Mutating a nanobody against YqeK

The target was the symmetrical bis(5'-nucleosyl)-tetraphosphatase YqeK from Deinococcus: MGMDGAAWLAALQRDFPPSGTLAADVDALFAAHGREVTREHVPRVAHEALGLAQRFGVDPLAAQTAALLHDVGGIVSGARMPALCGGLGVPIVPEERQVPMLLHAKLSVVLARELYGVTDTGVLQAVRFHTTLHARPTPLDRVVFLADKLEWDQGGVPPTTPIC

The starting nanobody, numbered sequentially along its chain, was: QVQLQESGGGLVQAGDSLRLSCAASGRTSRIAGMGWFRQAPGKEREFVAGIGGLLGRAHYADFVKGRFTISRDNVKNTVYLQMNSLKPEDTAVYYCAAQEEFFSLTDENEYDYWGQGTQVTVSS

Predicted complex (target, then binder):
């Protein structure tokens, strides 16, 4: 296959084995792939998600886990995402062919489940839909979506409400 | 599309072992994960075990408690459920399922293809 998805994941598992400290694992992964902007973004999203989860009665560990993992698919460049998805058997819809960076959410779910062993349906769903909410978002989906949006939109200015 | 064929069910006594098999055919390169579910008469179908399509990471329902093992033969496109120390409460129709997307292995609604089921009956 042009992009061997199983070999790609096996190499990641070999070179970046999960240590049991997810925040450190994700940080190392972004650093090794030169993703310095995302590397700084993700811990701030996790901080926001933790605060929102505590405030709104959502499981803080689930929110933190989803926030830490929401962008790990971004270690793959946008130009390479379609070929890698093809090799992994990940479906690509027409909108994602037009804007390949949308595939980072699907690749983040693959890494969360296959590399990091995440089994929580809510966490995987929150990662999958962190860029755009689906029709029936859970409270966890909303927390992660909002934390991500607030971090990108802040520009150094605190949000006026937790919901925006 | 994917077709799934279960085999290996039957009647056994409490304490016995069985090995269920699920052979996948068709567009098997689109399989992101596979799982086993079961349904006893009058009960809802419940997750038993699942296995990821790339690294083969296994996940089990709590009631399994180490008695069952899911495994995969990538050459044969076959997934197995080794069931040891069977109990009468394990009596159910066991279904193999496959999903096209890398999503929750434990949520039956995330599975696109289902086998016809194989009966497992455990007598005391």
């Amino acid at each position: 296959m042009g992009m061997d998805g199983a070999a790609w994941l096996a190499a990641l598992q070999r070179d970046f084995p999960p240590s049991g400290t997810l925040a450190a694992d994700v940080d190392a992964l972004f650093a090794a792939h030169g993703r310095e902007v995302t590397r700084e973004h993700v811990p701030r999203v996790a901080h926001e998600a933790l605060g929102l989860a505590q405030r709104f009665g959502v499981d803080p560990l689930a929110a933190q886990t989803a926030a830490l993992l929401h962008d790990v698919g971004g270690i793959v460049s946008g130009a390479r995402m379609p070929a890698l998805c093809g090799g992994l058997g990940v479906p690509i819809v027409p909108e994602e062919r037009q804007v390949p960076m949308l595939l980072h959410a699907k690749l983040s779910v693959v890494l969360a489940r296959e590399l990091y062993g995440v089994t929580d349906t809510g966490v995987l769903q929150a990662v999958r839909f962190h860029t755009t909410l689906h029709a029936r978002p859970t409270p966890l989906d909303r927390v992660v979506f909002l934390a991500d949006k607030l971090e990108w939109d802040q520009g150094g200015v605190p949000p006026t409400t937790p919901i925006c | 599309q994917v077709q799934l064929q279960e085999s290996g069910g039957g009647l056994v006594q409490a304490g016995d072992s069985l090995r269920l098999s699920c052979a996948a055919s068709g567009r098997t390169s689109r399989i992101a994960g596979m799982g086993w579910f079961r349904q006893a008469p009058g009960k809802e179908r419940e997750f038993v075990a699942g296995i990821g399509g790339l690294l083969g990471r296994a996940h089990y329902a709590d009631f399994v408690k180490g008695r069952f093992t899911i495994s995969r033969d990538n050459v044969k496109n076959t997934v197995y459920l080794q069931m040891n120390s069977l109990k009468p409460e394990d009596t159910a129709v066991y279904y193999c399922a496959a999903q096209e997307e890398f999503f929750s292995l434990t949520d039956e609604n995330e599975y696109d293809y289902w086998g016809q089921g194989t009966q497992v009956t455990v007598s005391s």

All structures and effects described here came from computational prediction, and none was confirmed by experiment.

The first candidate was G52L, at a CDR2 glycine that only grazed target R113 and E114. Predicted affinity was much lower. No reliable pose emerged, perhaps because the loop had no room for a side chain there.

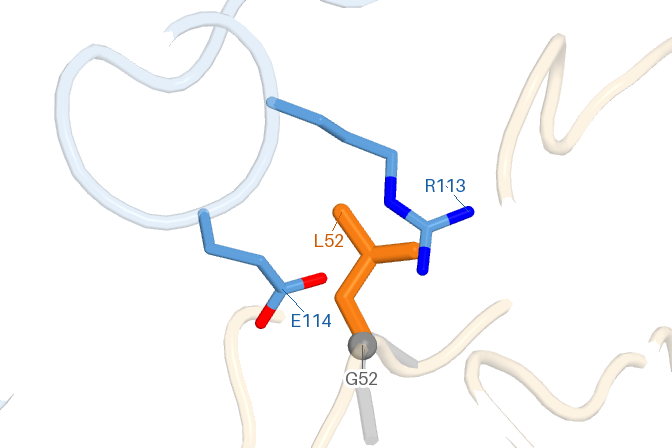
G52L overlaid on the earlier pose near target R113 and E114, with the old side chain gray, the new one orange and target residues blue. Each close-up shows one of several predicted models, with close polar atoms joined by dashes; only those that persist from model to model count as bonds in the text.

G33T altered a CDR1 glycine in faint contact with target R113. The mutation was expected to hurt badly. The complex could not be modelled with confidence, and a branched side chain may have crowded this spot or strained the backbone.

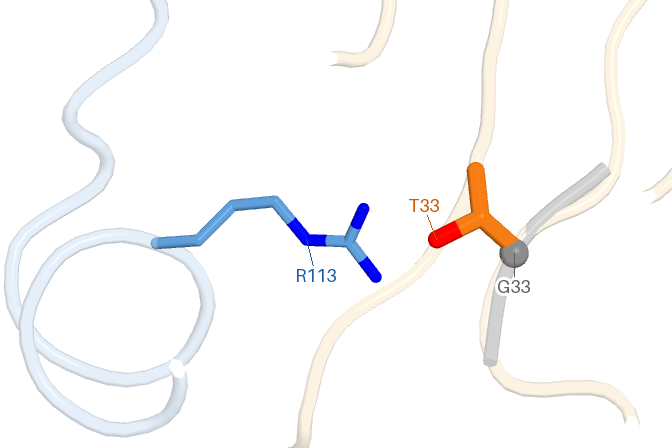
G33T overlaid on the earlier pose beside target R113.

In CDR3, L105N replaced a leucine that lay against target R113. The modelled interaction got far weaker, with no dependable pose. An arginine offers a long hydrocarbon stem as well as a charge, and the shorter, polar asparagine probably covered it poorly.

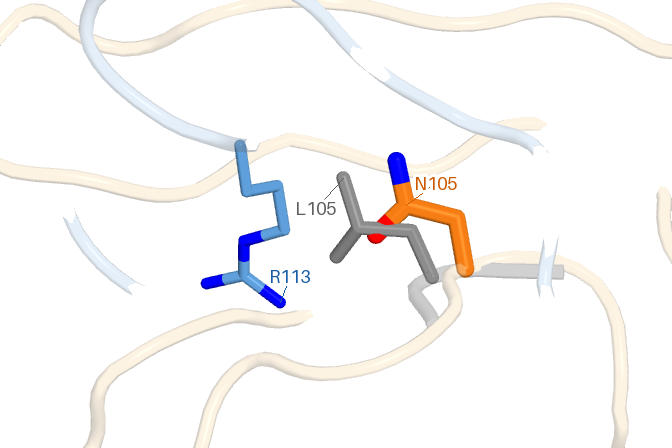
L105N superposed on the earlier pose, with target R113.

Next came F102V, at a CDR3 ring nestled among target V90, V110, R113 and E114. This was predicted to diminish binding sharply. The nanobody's placement became uncertain, suggesting that valine, although hydrophobic, was too small to span the patch.

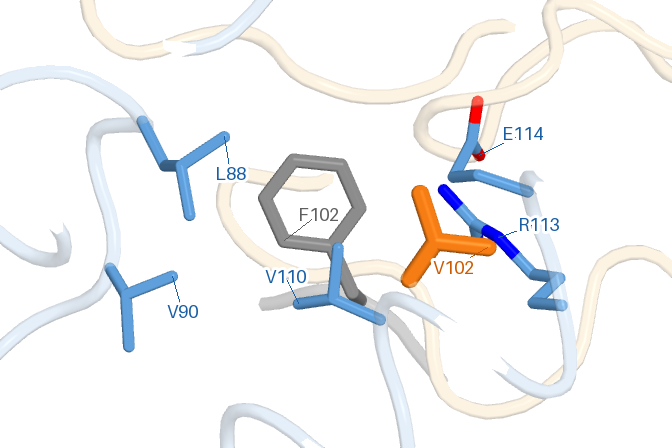
F102V overlaid on the earlier pose among target L88, V90, V110, R113 and E114.

F102Q exchanged the same ring for glutamine. Predicted affinity again dropped steeply, and no convincing pose was found. Taken with the valine, this implied that the site needed both bulk and a nonpolar surface.

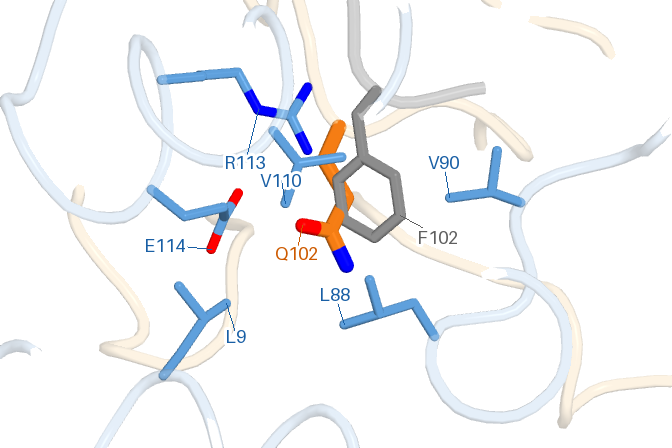
F102Q overlaid on the earlier pose, with target residues including V90, V110, R113 and E114.

S104A removed a CDR3 hydroxyl from a serine that hydrogen-bonded to target T121 and rested against it. The modelled interaction was essentially unchanged, and the serine was kept. Alanine still touched T121, while nanobody T106 gained a hydrogen bond to the target's T119 backbone and nanobody F103 lost contact with target L124 and Q125. The serine's bond seemed dispensable, or was offset by the new one.

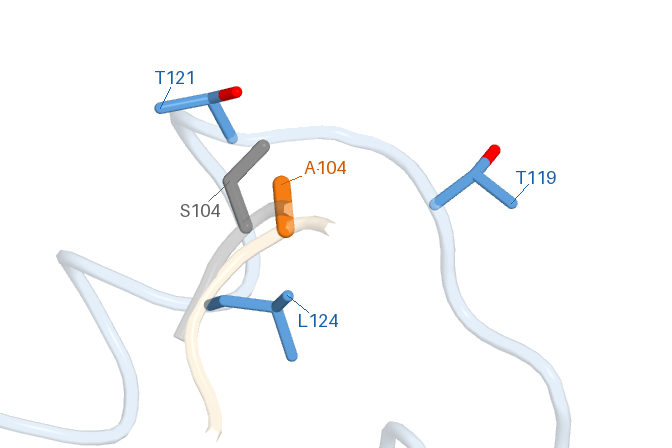
S104A with target T119, T121 and L124.

G33R+G52L changed both glycines that skirted target R113, the second also brushing E114. The pair was expected to hurt severely and gave no trustworthy pose. G52L had been as damaging alone, so little could be inferred about the arginine.

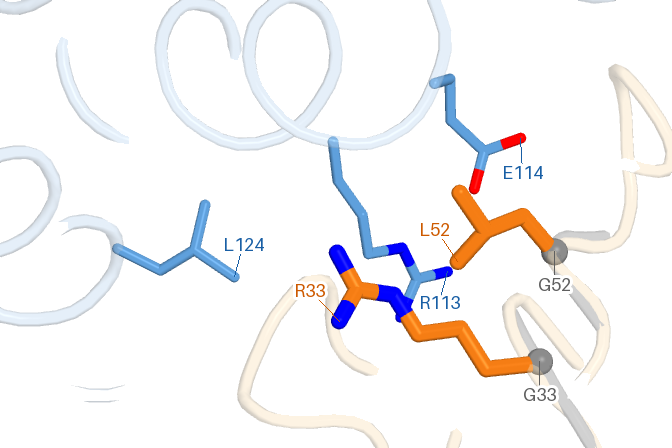
G33R+G52L overlaid on the earlier pose near target R113, E114 and L124.

T106I changed a CDR3 threonine that scarcely reached target T119 and T121. It was predicted to boost binding and became the working design. Isoleucine settled against T119, probably because it kept threonine's branched shape while adding nonpolar reach.

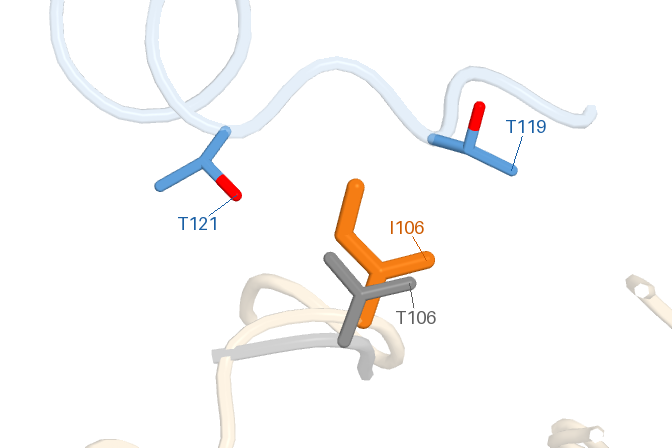
T106I beside target T119 and T121.

L54Q targeted a CDR2 leucine that contacted target A6, L9, L88 and E114 and formed a backbone hydrogen bond with E114. Predicted affinity fell far below that of the working design. There was no reliable pose, and an amide was presumably a poor match for this largely hydrophobic surface.

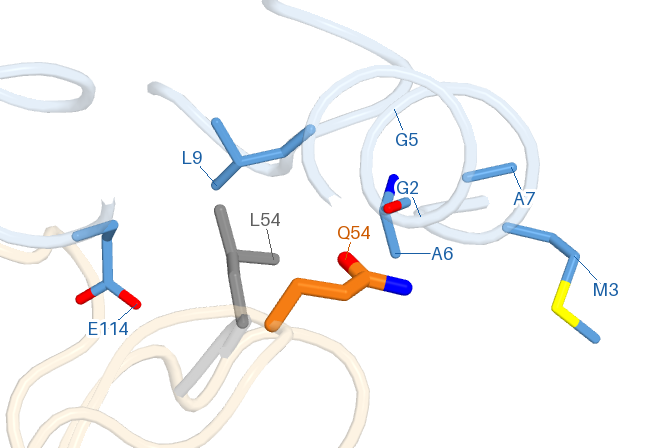
L54Q overlaid on the earlier pose, with target residues including G5, A6, L9 and E114.

A32K lengthened a CDR1 residue whose contact was a backbone hydrogen bond with target R113. The modelled interaction got stronger, and the lysine joined T106I in the working design. It preserved that bond and reached target G89. Elsewhere, nanobody L55 gained packing on target E114, and nanobody S104 and D107 gained hydrogen bonds to the target's T119 backbone and T121, respectively. Nanobody L54 and E101 let go of target L88 and P91. The benefit may have come from this wider resettling as well as the lysine's reach.

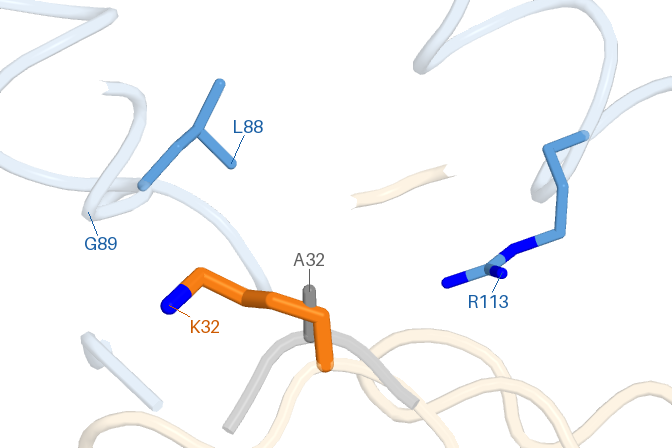
A32K with target L88, G89 and R113.

L55V shortened a CDR2 leucine that touched target L9, Q13, E114 and L115 and made a backbone hydrogen bond with E114. It was predicted to diminish binding greatly. Valine retained only the L9 contact, so leucine's length and shape seemed to matter beyond hydrophobicity alone.

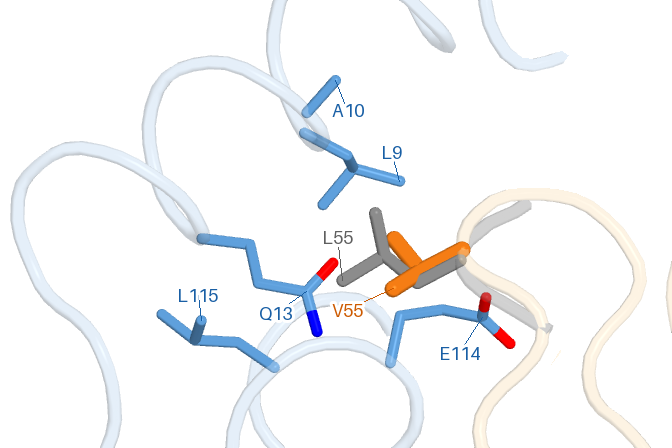
L55V among target L9, A10, Q13, E114 and L115.

G52Y put an aromatic ring on the CDR2 glycine, which by then just brushed target E114. The modelled interaction became much weaker, without a credible pose. As with leucine, lack of space was a likely cause, though the backbone may also have needed glycine's flexibility.

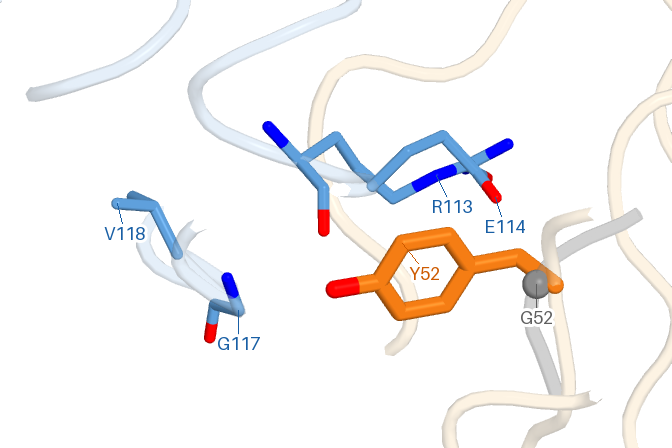
G52Y overlaid on the earlier pose near target R113, E114, G117 and V118.

H59L replaced a CDR2 histidine lying against target G117 and T119. Predicted affinity was far lower. The binding arrangement became uncertain, and the flat, polar ring may simply have suited that target loop better than a branched hydrocarbon.

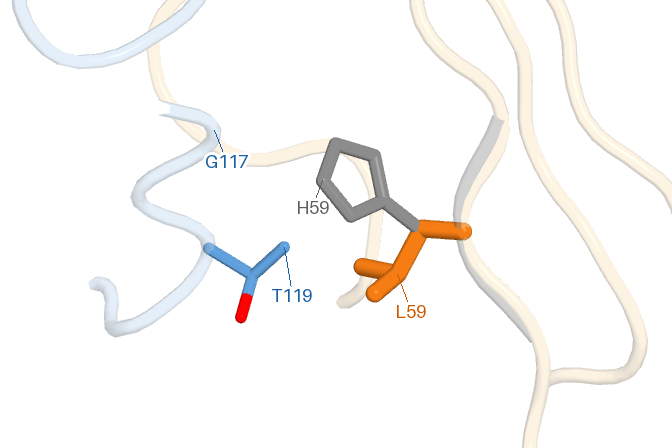
H59L superposed on the earlier pose, with target G117 and T119.

E110H changed a CDR3 glutamate that had no consistent contact with the target. It was expected to help and was carried into the working design. Histidine only grazed target T121, too little to explain the gain. Removing a negative charge or altering the loop's shape may have contributed.

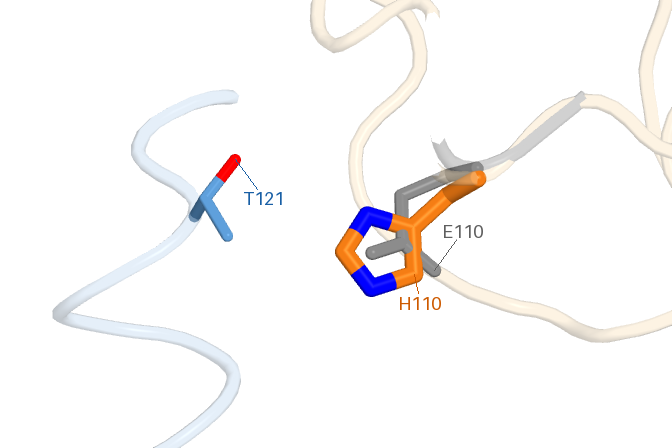
E110H near target T121.

R57S+Q99T combined two mutations. In CDR2, R57 had hydrogen-bonded to the backbone of target E114 and L115 and lain against G117, while Q99 in CDR3 had hydrogen-bonded to target R113. Together they were predicted to diminish binding substantially. Serine kept only the E114 bond, and threonine made no lasting contact. Nanobody L54 also lost packing on target A6 and E114, as did nanobody L55 on target L115. The shorter side chains probably could not reach their partners, but the blame could not be divided between them.

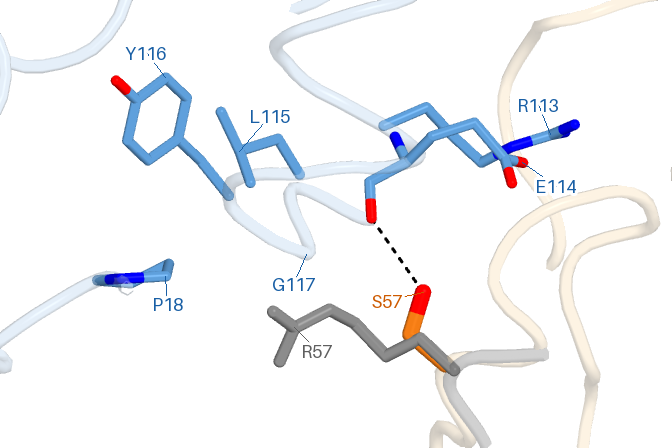
R57S with target residues including E114, L115 and G117.

G53S+L54F changed adjacent CDR2 residues. The glycine had skimmed target R113 and E114, and the leucine had contacted A6, L9 and E114, with a backbone hydrogen bond to the last. Predicted affinity was higher, and both mutations entered the working design. Serine hardly touched E114, while phenylalanine gave up its E114 contacts and spread over target G5, A6, L9 and L88. Nanobody K32 gained a hydrogen bond to the target's G89 backbone, although nanobody F102 lost packing on target R113 and nanobody S104 lost its bond to target T121. A larger hydrophobic surface at position 54 was a plausible explanation, consistent with the glutamine result, but neither mutation was tested alone.

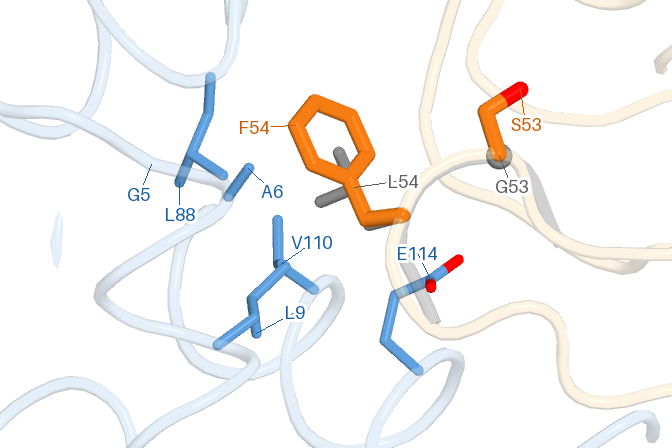
G53S+L54F with target G5, A6, L9, L88, V110 and E114.

F103Y added a hydroxyl to a CDR3 phenylalanine that lay on target V109, L124 and Q125 and made a backbone hydrogen bond with R113. Predicted affinity stayed about level, so the working design kept phenylalanine. Tyrosine held the backbone bond but lost the packing, which hinted that those ring contacts contributed little.

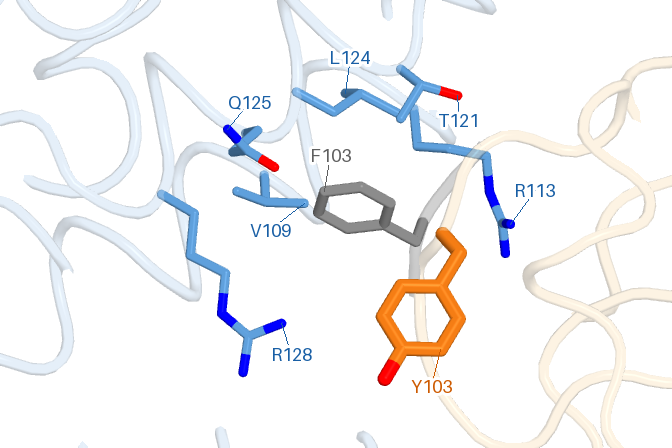
F103Y with target V109, R113, T121, L124, Q125 and R128.

The best design overall carried A32K+G53S+L54F+T106I+E110H. Its interface was modelled with confidence, and its predicted affinity was much higher than that of the starting nanobody.

Its sequence was: QVQLQESGGGLVQAGDSLRLSCAASGRTSRIKGMGWFRQAPGKEREFVAGIGSFLGRAHYADFVKGRFTISRDNVKNTVYLQMNSLKPEDTAVYYCAAQEEFFSLIDENHYDYWGQGTQVTVSS

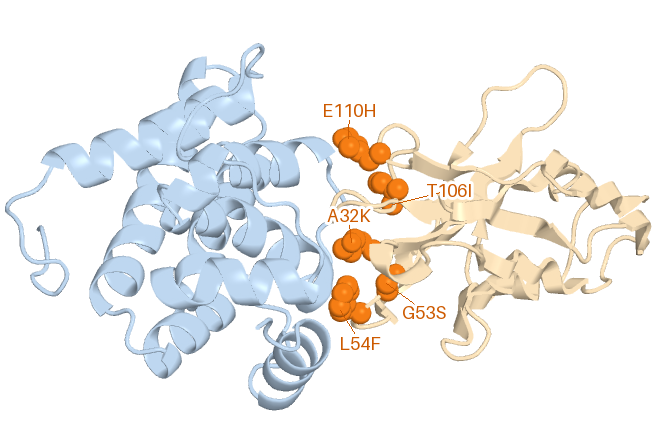
The final complex, with the target pale blue, the nanobody pale orange and the side chains that differ from the start as orange spheres.

For this target, the predictions favor a binder that surrounds the helical residues R113 and E114 and covers the nonpolar surface beside them. On the nanobody, that means a large hydrophobic ring at 102 against target L88, V90 and V110, leucine at 55 reaching target L9, Q13 and L115, and leucine at 105 against target R113. Position 54 favors a hydrophobe against target A6, L9 and L88, with phenylalanine alongside S53 the best combination tried.

Around that core, the predictions favor keeping the long polar side chains of nanobody R57 and Q99, tested only together, for hydrogen bonds to the target's E114 and L115 backbone and to R113. They also favor nanobody H59 and I106 against the target's T119 loop, K32 reaching target G89, and histidine over glutamate at nanobody position 110. Positions 103 and 104 tolerated conservative changes. The mutations to avoid, by these predictions, add bulk at nanobody G33 or G52, shrink L55 or F102, or put polar amides at 54, 102 or 105.